# Editing a nanobody against an RNA 2',3'-cyclic phosphodiesterase

The target, RNA 2',3'-cyclic phosphodiesterase from Eubacteriales: MRLFISINFNEEICNKIYDAICEIKKISNKGNFSRKENLHVTLAFLGEINPEDVDKIKACMDRVKGENFDMHIQGLGRFKRTGFDIYWIGIEQSHAMNKLHALLNNELNDNGFPVELREFKPHLTLGRQVICHYQEAKKIIEDLGLIIQPVNKFSLMLSERKNGKLTYTELYTKNI

The starting nanobody, numbered sequentially along the chain: EVQLVESGGGLVQAGGSLRLSCVASGILFSSHAMAWYRQPPGNERDWVATILKSRTAYADSVKGRFTVSRDNAKNTLYLQMNSLEPEDTATYYCWDGTRFIWGQGTLVTVSS

Co-folded model of the target and the binder:
């Protein structure tokens, strides 16, 4: 099973971000843009996990004691790749978010799951393989302004393709 | 109360080397994610390197020049800094990612 752990958005915020994605699509030559229902911020990517280990991951999540916080969302960025830019909105780092990420990684590592050691750079992916006028896309995201998502839970997500469509299914949710 | 104390900072010429130490009071670090950060004068604190058990990761700006290591018997985290450049001038901080505590920092100045 292909698994990751994420913070998801409420419907109002998903609608605002998706409207901006649609505006960027209109000015793009190419791109695989995120669907509204797939918008998220990744805390941990687990990769291929044996289904027998899912309960261990849930137990790791249950042991995480974080604090409720507000996630501040603004600013277009991109990861430049050879012909395959990834567009994203930045997430302002905070003590509470860094603590949540670190506690989760410690639990996963202590239980034999792989963890990323590189600096945590939280972001919301808008699209992959994007060919677009970056400064025009940047203006669209700037016009959104600061978006604030209250965070009081995080979720274990299944990533799969159903009928060629990338689908994320929430398997488990931990309230903070 | 756990404390982290950095040492080994100082003035060094470009191309030189320094070894920083971070000593923790009364705790073994074998299972902790430990990191080095640095804060250049007038700038934000930047991540430098992380160690967790035997795994390490580095910021692109220091790869191949800096090495993070630890001695669990001494409760000490190290940062070996080679081929220092003026851009490496900063206050260097030790961070315990399990306890969420910072050291007080040690100043490194690299002169041209």

All structures and binding effects here were computed, and none were measured.

## 1. A33->I + W95->N

The binder's A33, in CDR1, grazed target N106, while W95 in CDR3 had no steady target contact. Given these edits, the model expected improved binding, and the variant became the current lead.

I33 brushed target A102 and N105, and N95 made no lasting contact. Elsewhere, binder T98 lost its hydrogen bond to target N106, while binder T50 gained one to the backbone of target L117. That new bond may have helped, but neither edit could be credited alone.

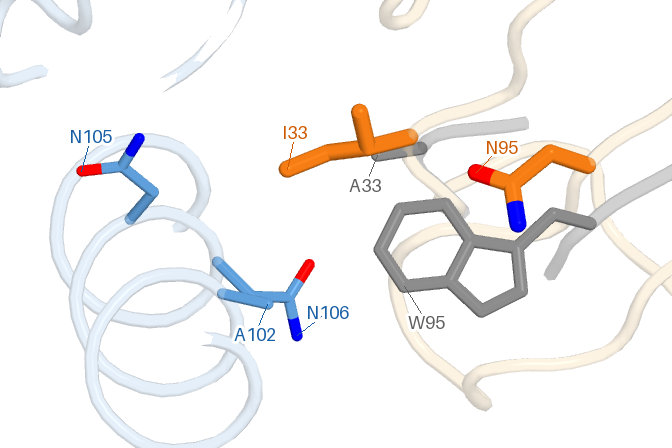
A33->I + W95->N near target A102, N105 and N106, with old side chains in gray, new ones in orange and target residues in blue. These views use one predicted model apiece and draw its polar contacts as dashes; only those that persist from model to model count as bonds in the text.

## 2. G97->Q

G97 in CDR3 lightly touched target A102. On a quick computational pass, glutamine seemed to help binding, so it was kept.

Q97 reached A102, N105 and N106 on the target helix, all lightly, and the pose shifted. Binder T98 now packed against target N106 and F100 traded target H95 for L103, while binder K53 lost a salt bridge to target D110. The benefit may have come from this reseating more than from glutamine's own contacts.

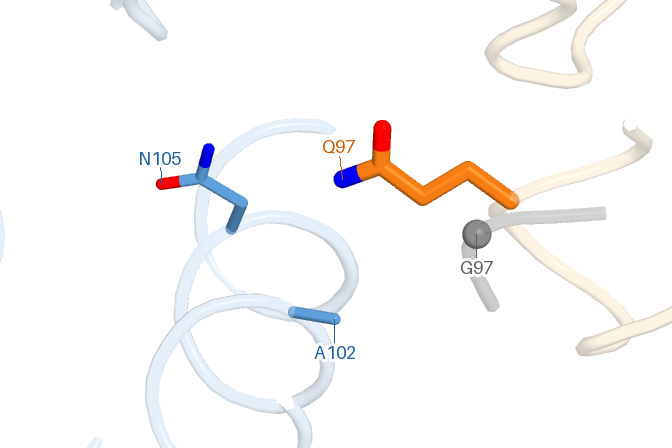
G97->Q beside target A102 and N105.

## 3. T98->R

T98 in CDR3 rested against target N106 and formed a backbone hydrogen bond with it. Predicted binding after T98->R improved, tentatively, and the edit was carried forward.

R98 still packed against N106 and added a salt bridge to target D110. Backbone hydrogen bonds also appeared from binder S31 to target N109 and from binder Q97 to target N106. A long, positive side chain probably suited this spot because it could reach the helix's acidic residue.

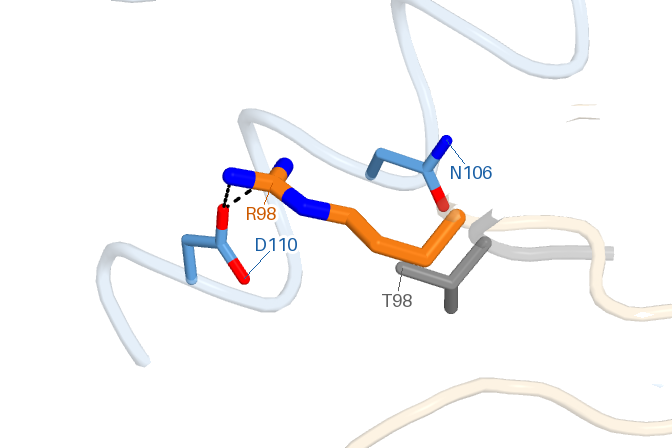
T98->R with target N106 and D110.

## 4. T50->V

T50 in CDR2 packed against L117, in a target loop, and hydrogen-bonded to its backbone. Modelled binding by the T50->V variant trailed that of the current lead, and the edit was dropped.

Valine is nearly threonine's shape but has no hydroxyl, so the packing survived and the hydrogen bond did not. Binder A57 also left target R118, although I33 settled against target N105 and N106. The missing hydroxyl was the likeliest cause.

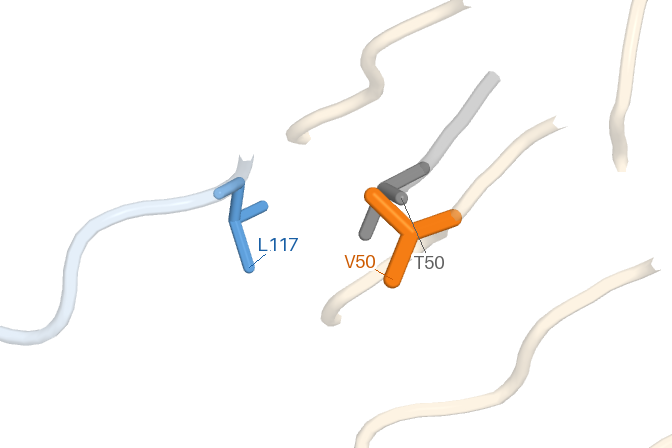
T50->V next to target L117.

## 5. S31->N + K53->G + F100->L

S31 in CDR1 made a backbone hydrogen bond to target N109, K53 in CDR2 had no steady partner, and F100 in CDR3 lay against target H95, K99 and A102. In the prediction, this variant looked like a better binder than the current lead, and it took over.

N31 kept the backbone bond, G53 made no lasting contact, and L100 only skimmed target K99, A102 and L103. These contacts did not explain the gain, and the three edits could not be separated.

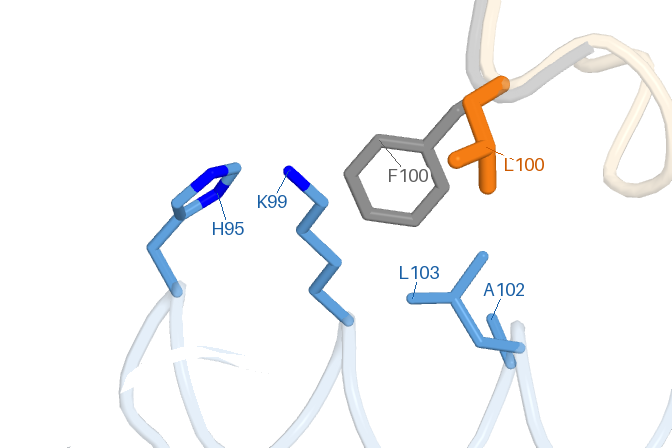
F100->L among target H95, K99, A102 and L103.

## 6. H32->D

H32 in CDR1 had no stable contact with the target. With aspartate there, the model expected essentially unaltered binding, so the current lead stayed.

D32 found no partner either. Binder R98 stopped packing against target N106, apparently at little cost.

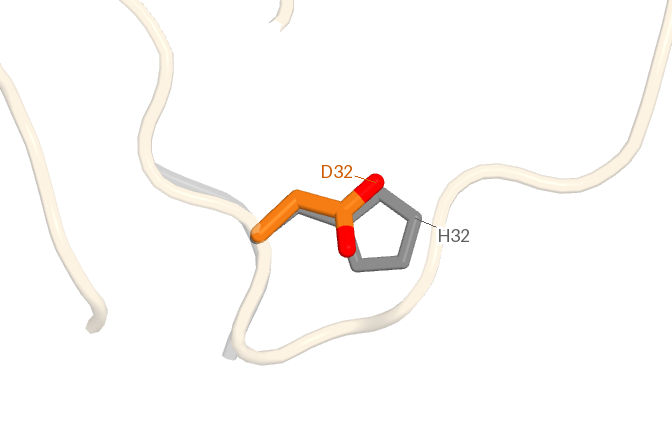
H32->D, with no target residue close enough to draw.

## 7. R55->L + R98->Y

R55 in CDR2 hydrogen-bonded to the backbone of target V115 and leaned on L117. R98 packed against target N106 and paired with D110. At first pass, the edits seemed to hurt predicted binding badly, and both were discarded.

The pose shifted. L55 packed against target N109, V115 and L117 without the hydrogen bond, while Y98 moved to target H95 and K99. The backbone bonds from binder N31 and Q97 vanished too. Removing both arginines probably cost polar anchors that new packing could not replace.

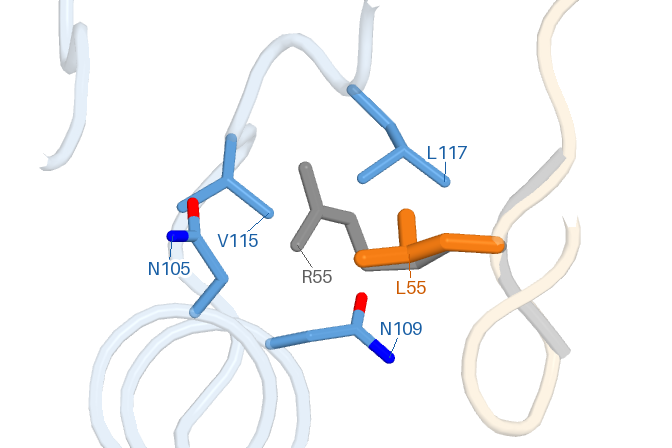
R55->L near target N105, N109, V115 and L117, with the old binder laid onto the new pose.

## 8. T56->Y + Y58->L

In CDR2, T56 grazed target L117 and Y58 grazed target R118. Computed binding after these edits was tentatively unchanged, and neither was kept.

Y56 still only brushed L117, while L58 made a backbone hydrogen bond to R118. Both side chains likely sat at the margin of the interface, where size mattered little.

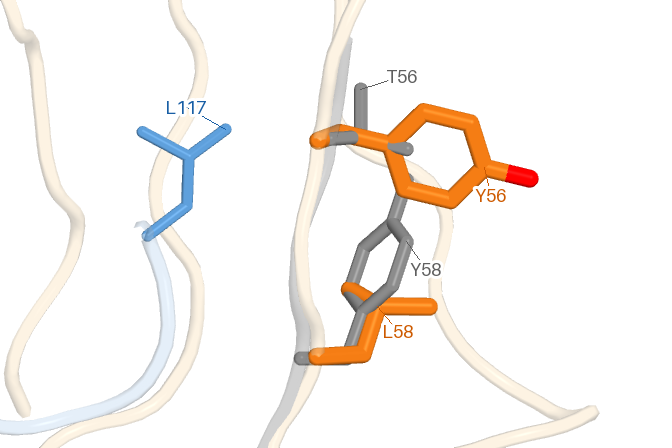
T56->Y + Y58->L near target L117.

## 9. I33->M + R98->T

Binder I33 lightly touched target N106, N109 and V115, and R98 held target N106 and D110. Predicted binding by this variant fell behind that of the current lead, which stayed in place.

M33 packed against V115. T98 regained its backbone hydrogen bond to N106 but had no charge to offer D110. The lost salt bridge was the natural suspect, given variant 3, though methionine may have contributed.

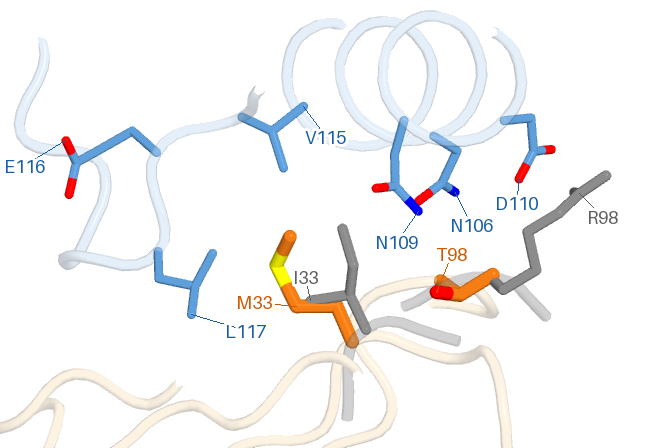
I33->M + R98->T with target N106, N109, D110, V115, E116 and L117.

## 10. T50->I + Y58->K

Binder T50 sat against target L117 and bonded to its backbone, while Y58 just reached target R118. To the model, this variant looked like a far worse binder than the current lead, and it was set aside.

I50 kept the packing but lost the hydrogen bond, as valine had. K58 made no steady contact, and its positive charge near the target's R118 may have deepened the loss.

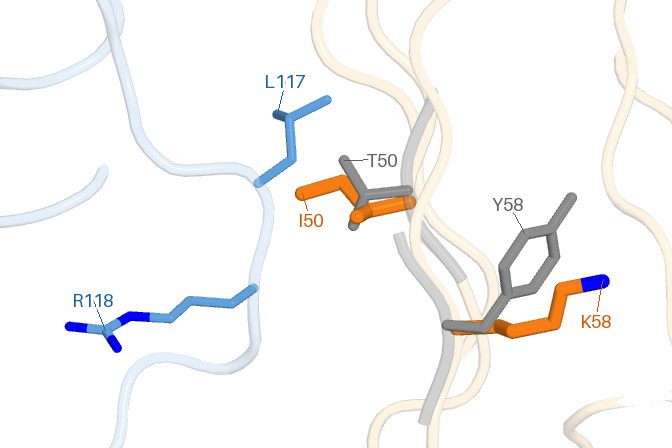
T50->I + Y58->K beside target L117 and R118.

## 11. R98->E + L100->D

In CDR3, R98 lay against target N106 and paired with D110, and L100 skimmed target K99, A102 and L103. Given these edits, the model expected sharply diminished binding, so neither went forward.

E98 hydrogen-bonded to N106, and D100 bonded to and packed against target H95. The salt bridge was gone, however. An acid at binder position 98 would tend to repel D110, and aspartate was probably a poor match for the nonpolar A102 and L103.

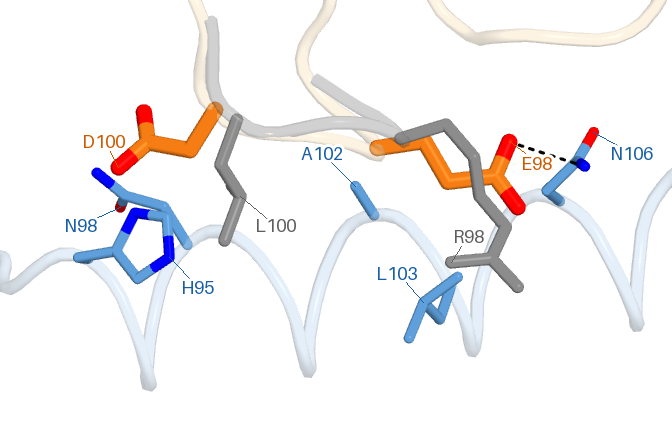
R98->E + L100->D near target H95, N98, A102, L103 and N106, with the old binder laid onto the new pose.

## 12. L28->I

L28 in CDR1 had no lasting hold on the target. A quick look at the prediction suggested that L28->I was binding-neutral, and it was not adopted.

I28 had no steady contact either, so little change was plausible for a swap between such similar side chains.

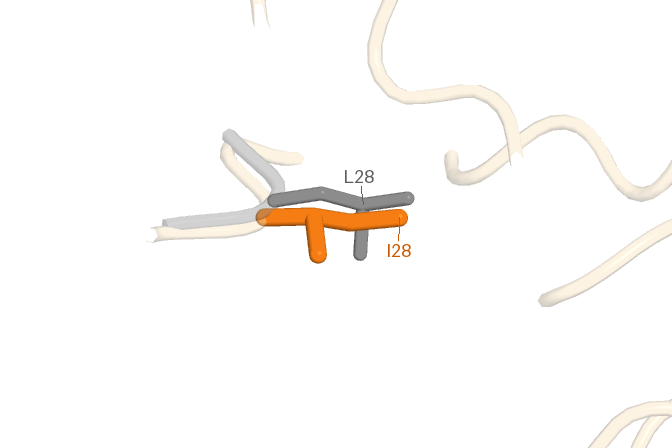
L28->I, with no target residue near enough to show.

## 13. L52->F

L52 in CDR2 packed against target N109 and L117, spanning the helix and the loop. Modelled binding after L52->F was tentatively reduced, so leucine stayed.

F52 touched the same residues, and binder I33 gained packing against both, but binder N31 lost its backbone hydrogen bond to N109. The larger ring may have nudged CDR1 out of position.

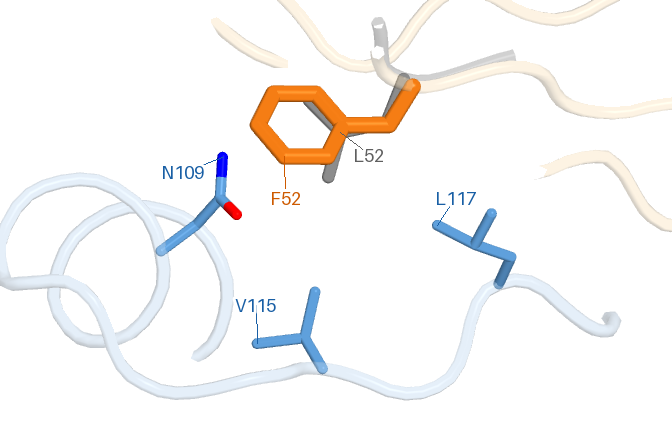
L52->F with target N109, V115 and L117.

## 14. H32->D + N95->W

Neither H32 in CDR1 nor N95 in CDR3 had a steady target contact. Computed binding by this variant surpassed that of the current lead, and both edits were carried forward.

D32 and the restored W95 found no target partner. However, binder I33 packed against target N109 and Q97 gained a hydrogen bond to target N106, which R98 no longer packed against. Since H32->D alone had been neutral in the same lead, the gain pointed to tryptophan, alone or together with D32. It may have acted indirectly by supporting CDR3.

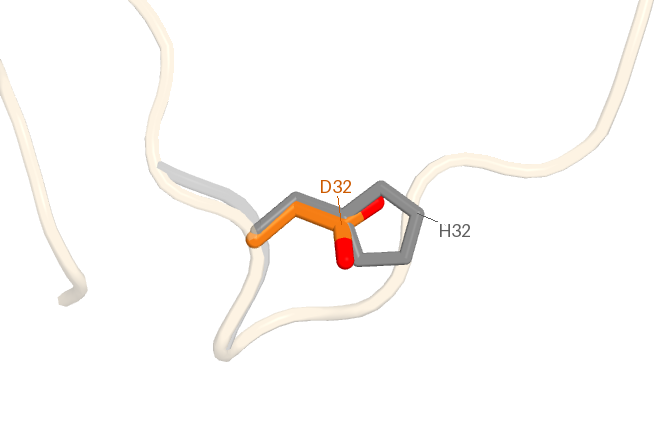
H32->D, without any target residue in drawing range.

## 15. T50->W

Binder T50 still packed against target L117 and hydrogen-bonded to its backbone. The T50->W variant looked, in the model, like a much worse binder than the current lead and was dropped.

W50 packed against target L117 and R118, and bonded to the backbone of R118 instead. Binder A57 lost its contact with R118, and framework D60 lost its salt bridge to it. Like valine and isoleucine, tryptophan gave up the bond to L117, and its bulk probably also disturbed the hold on R118.

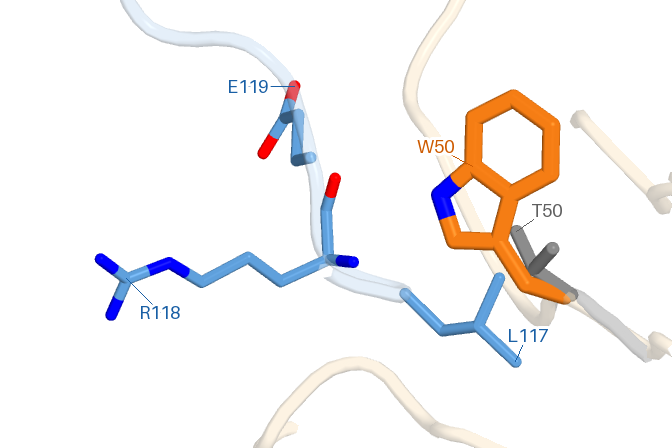
T50->W against target L117, R118 and E119.

## 16. L52->F + Y58->L

Binder L52 lay against target N109 and L117, and Y58 by now made a backbone hydrogen bond to target R118. With these edits, the model expected diminished binding, and the current lead stood.

F52 and L58 kept those contacts, but binder N31 again lost its backbone bond to N109. The echo of variant 13 suggested that phenylalanine was responsible.

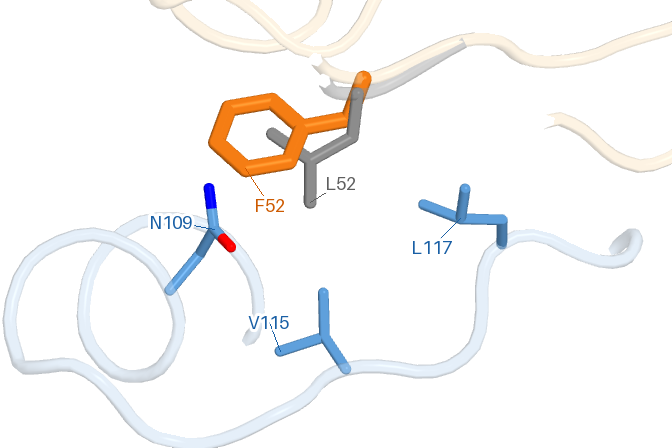
L52->F near target N109, V115 and L117.

## What the target wants

Variant 14 was the best design overall, predicted to bind far better than the start and with a confidently modelled interface. Its net edits were S31->N + H32->D + A33->I + K53->G + G97->Q + T98->R + F100->L.

Its sequence: EVQLVESGGGLVQAGGSLRLSCVASGILFSNDIMAWYRQPPGNERDWVATILGSRTAYADSVKGRFTVSRDNAKNTLYLQMNSLEPEDTATYYCWDQRRLIWGQGTLVTVSS

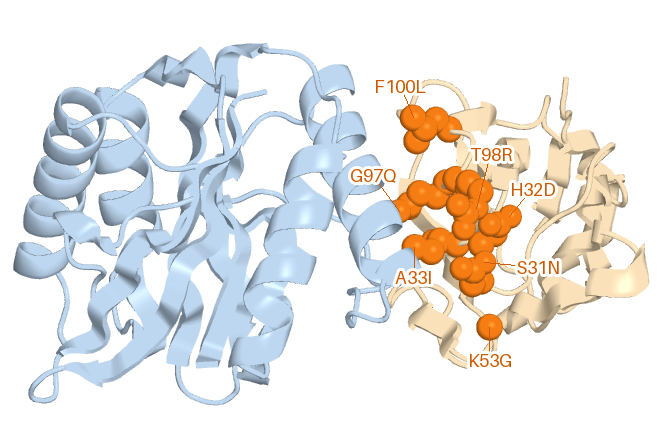
The final complex, with the target in pale blue, the binder in pale orange and side chains that differ from the start as orange spheres.

Along the target's K99 to D110 helix, the predictions favored mostly polar partners. Binder R98 supplied a positive charge for D110, Q97 hydrogen-bonded to A102 and N106, and N31 bonded to N109 and D110. Nonpolar binder residues filled in around them, with I33 against N109 and L100 against K99 and L103. Tryptophan was favored at binder position 95 in the final context, despite having no steady target contact.

On the target's V115 to E119 loop, the predictions favored bonds to the backbone and snug packing around L117. Binder position 50 did best with threonine's small size and hydroxyl, and position 52 with leucine. Binder R55 bonded to the backbone of V115, A57 and W47 packed against R118, and D60 paired with its charge.

The predictions argued against replacing the binder's T50 with a hydrophobic residue or enlarging L52 to phenylalanine. Every variant that removed R98 also fared worse, including the one that put acids in CDR3, though each carried a second edit. Extra contacts tended not to pay when they came at the price of an existing polar anchor.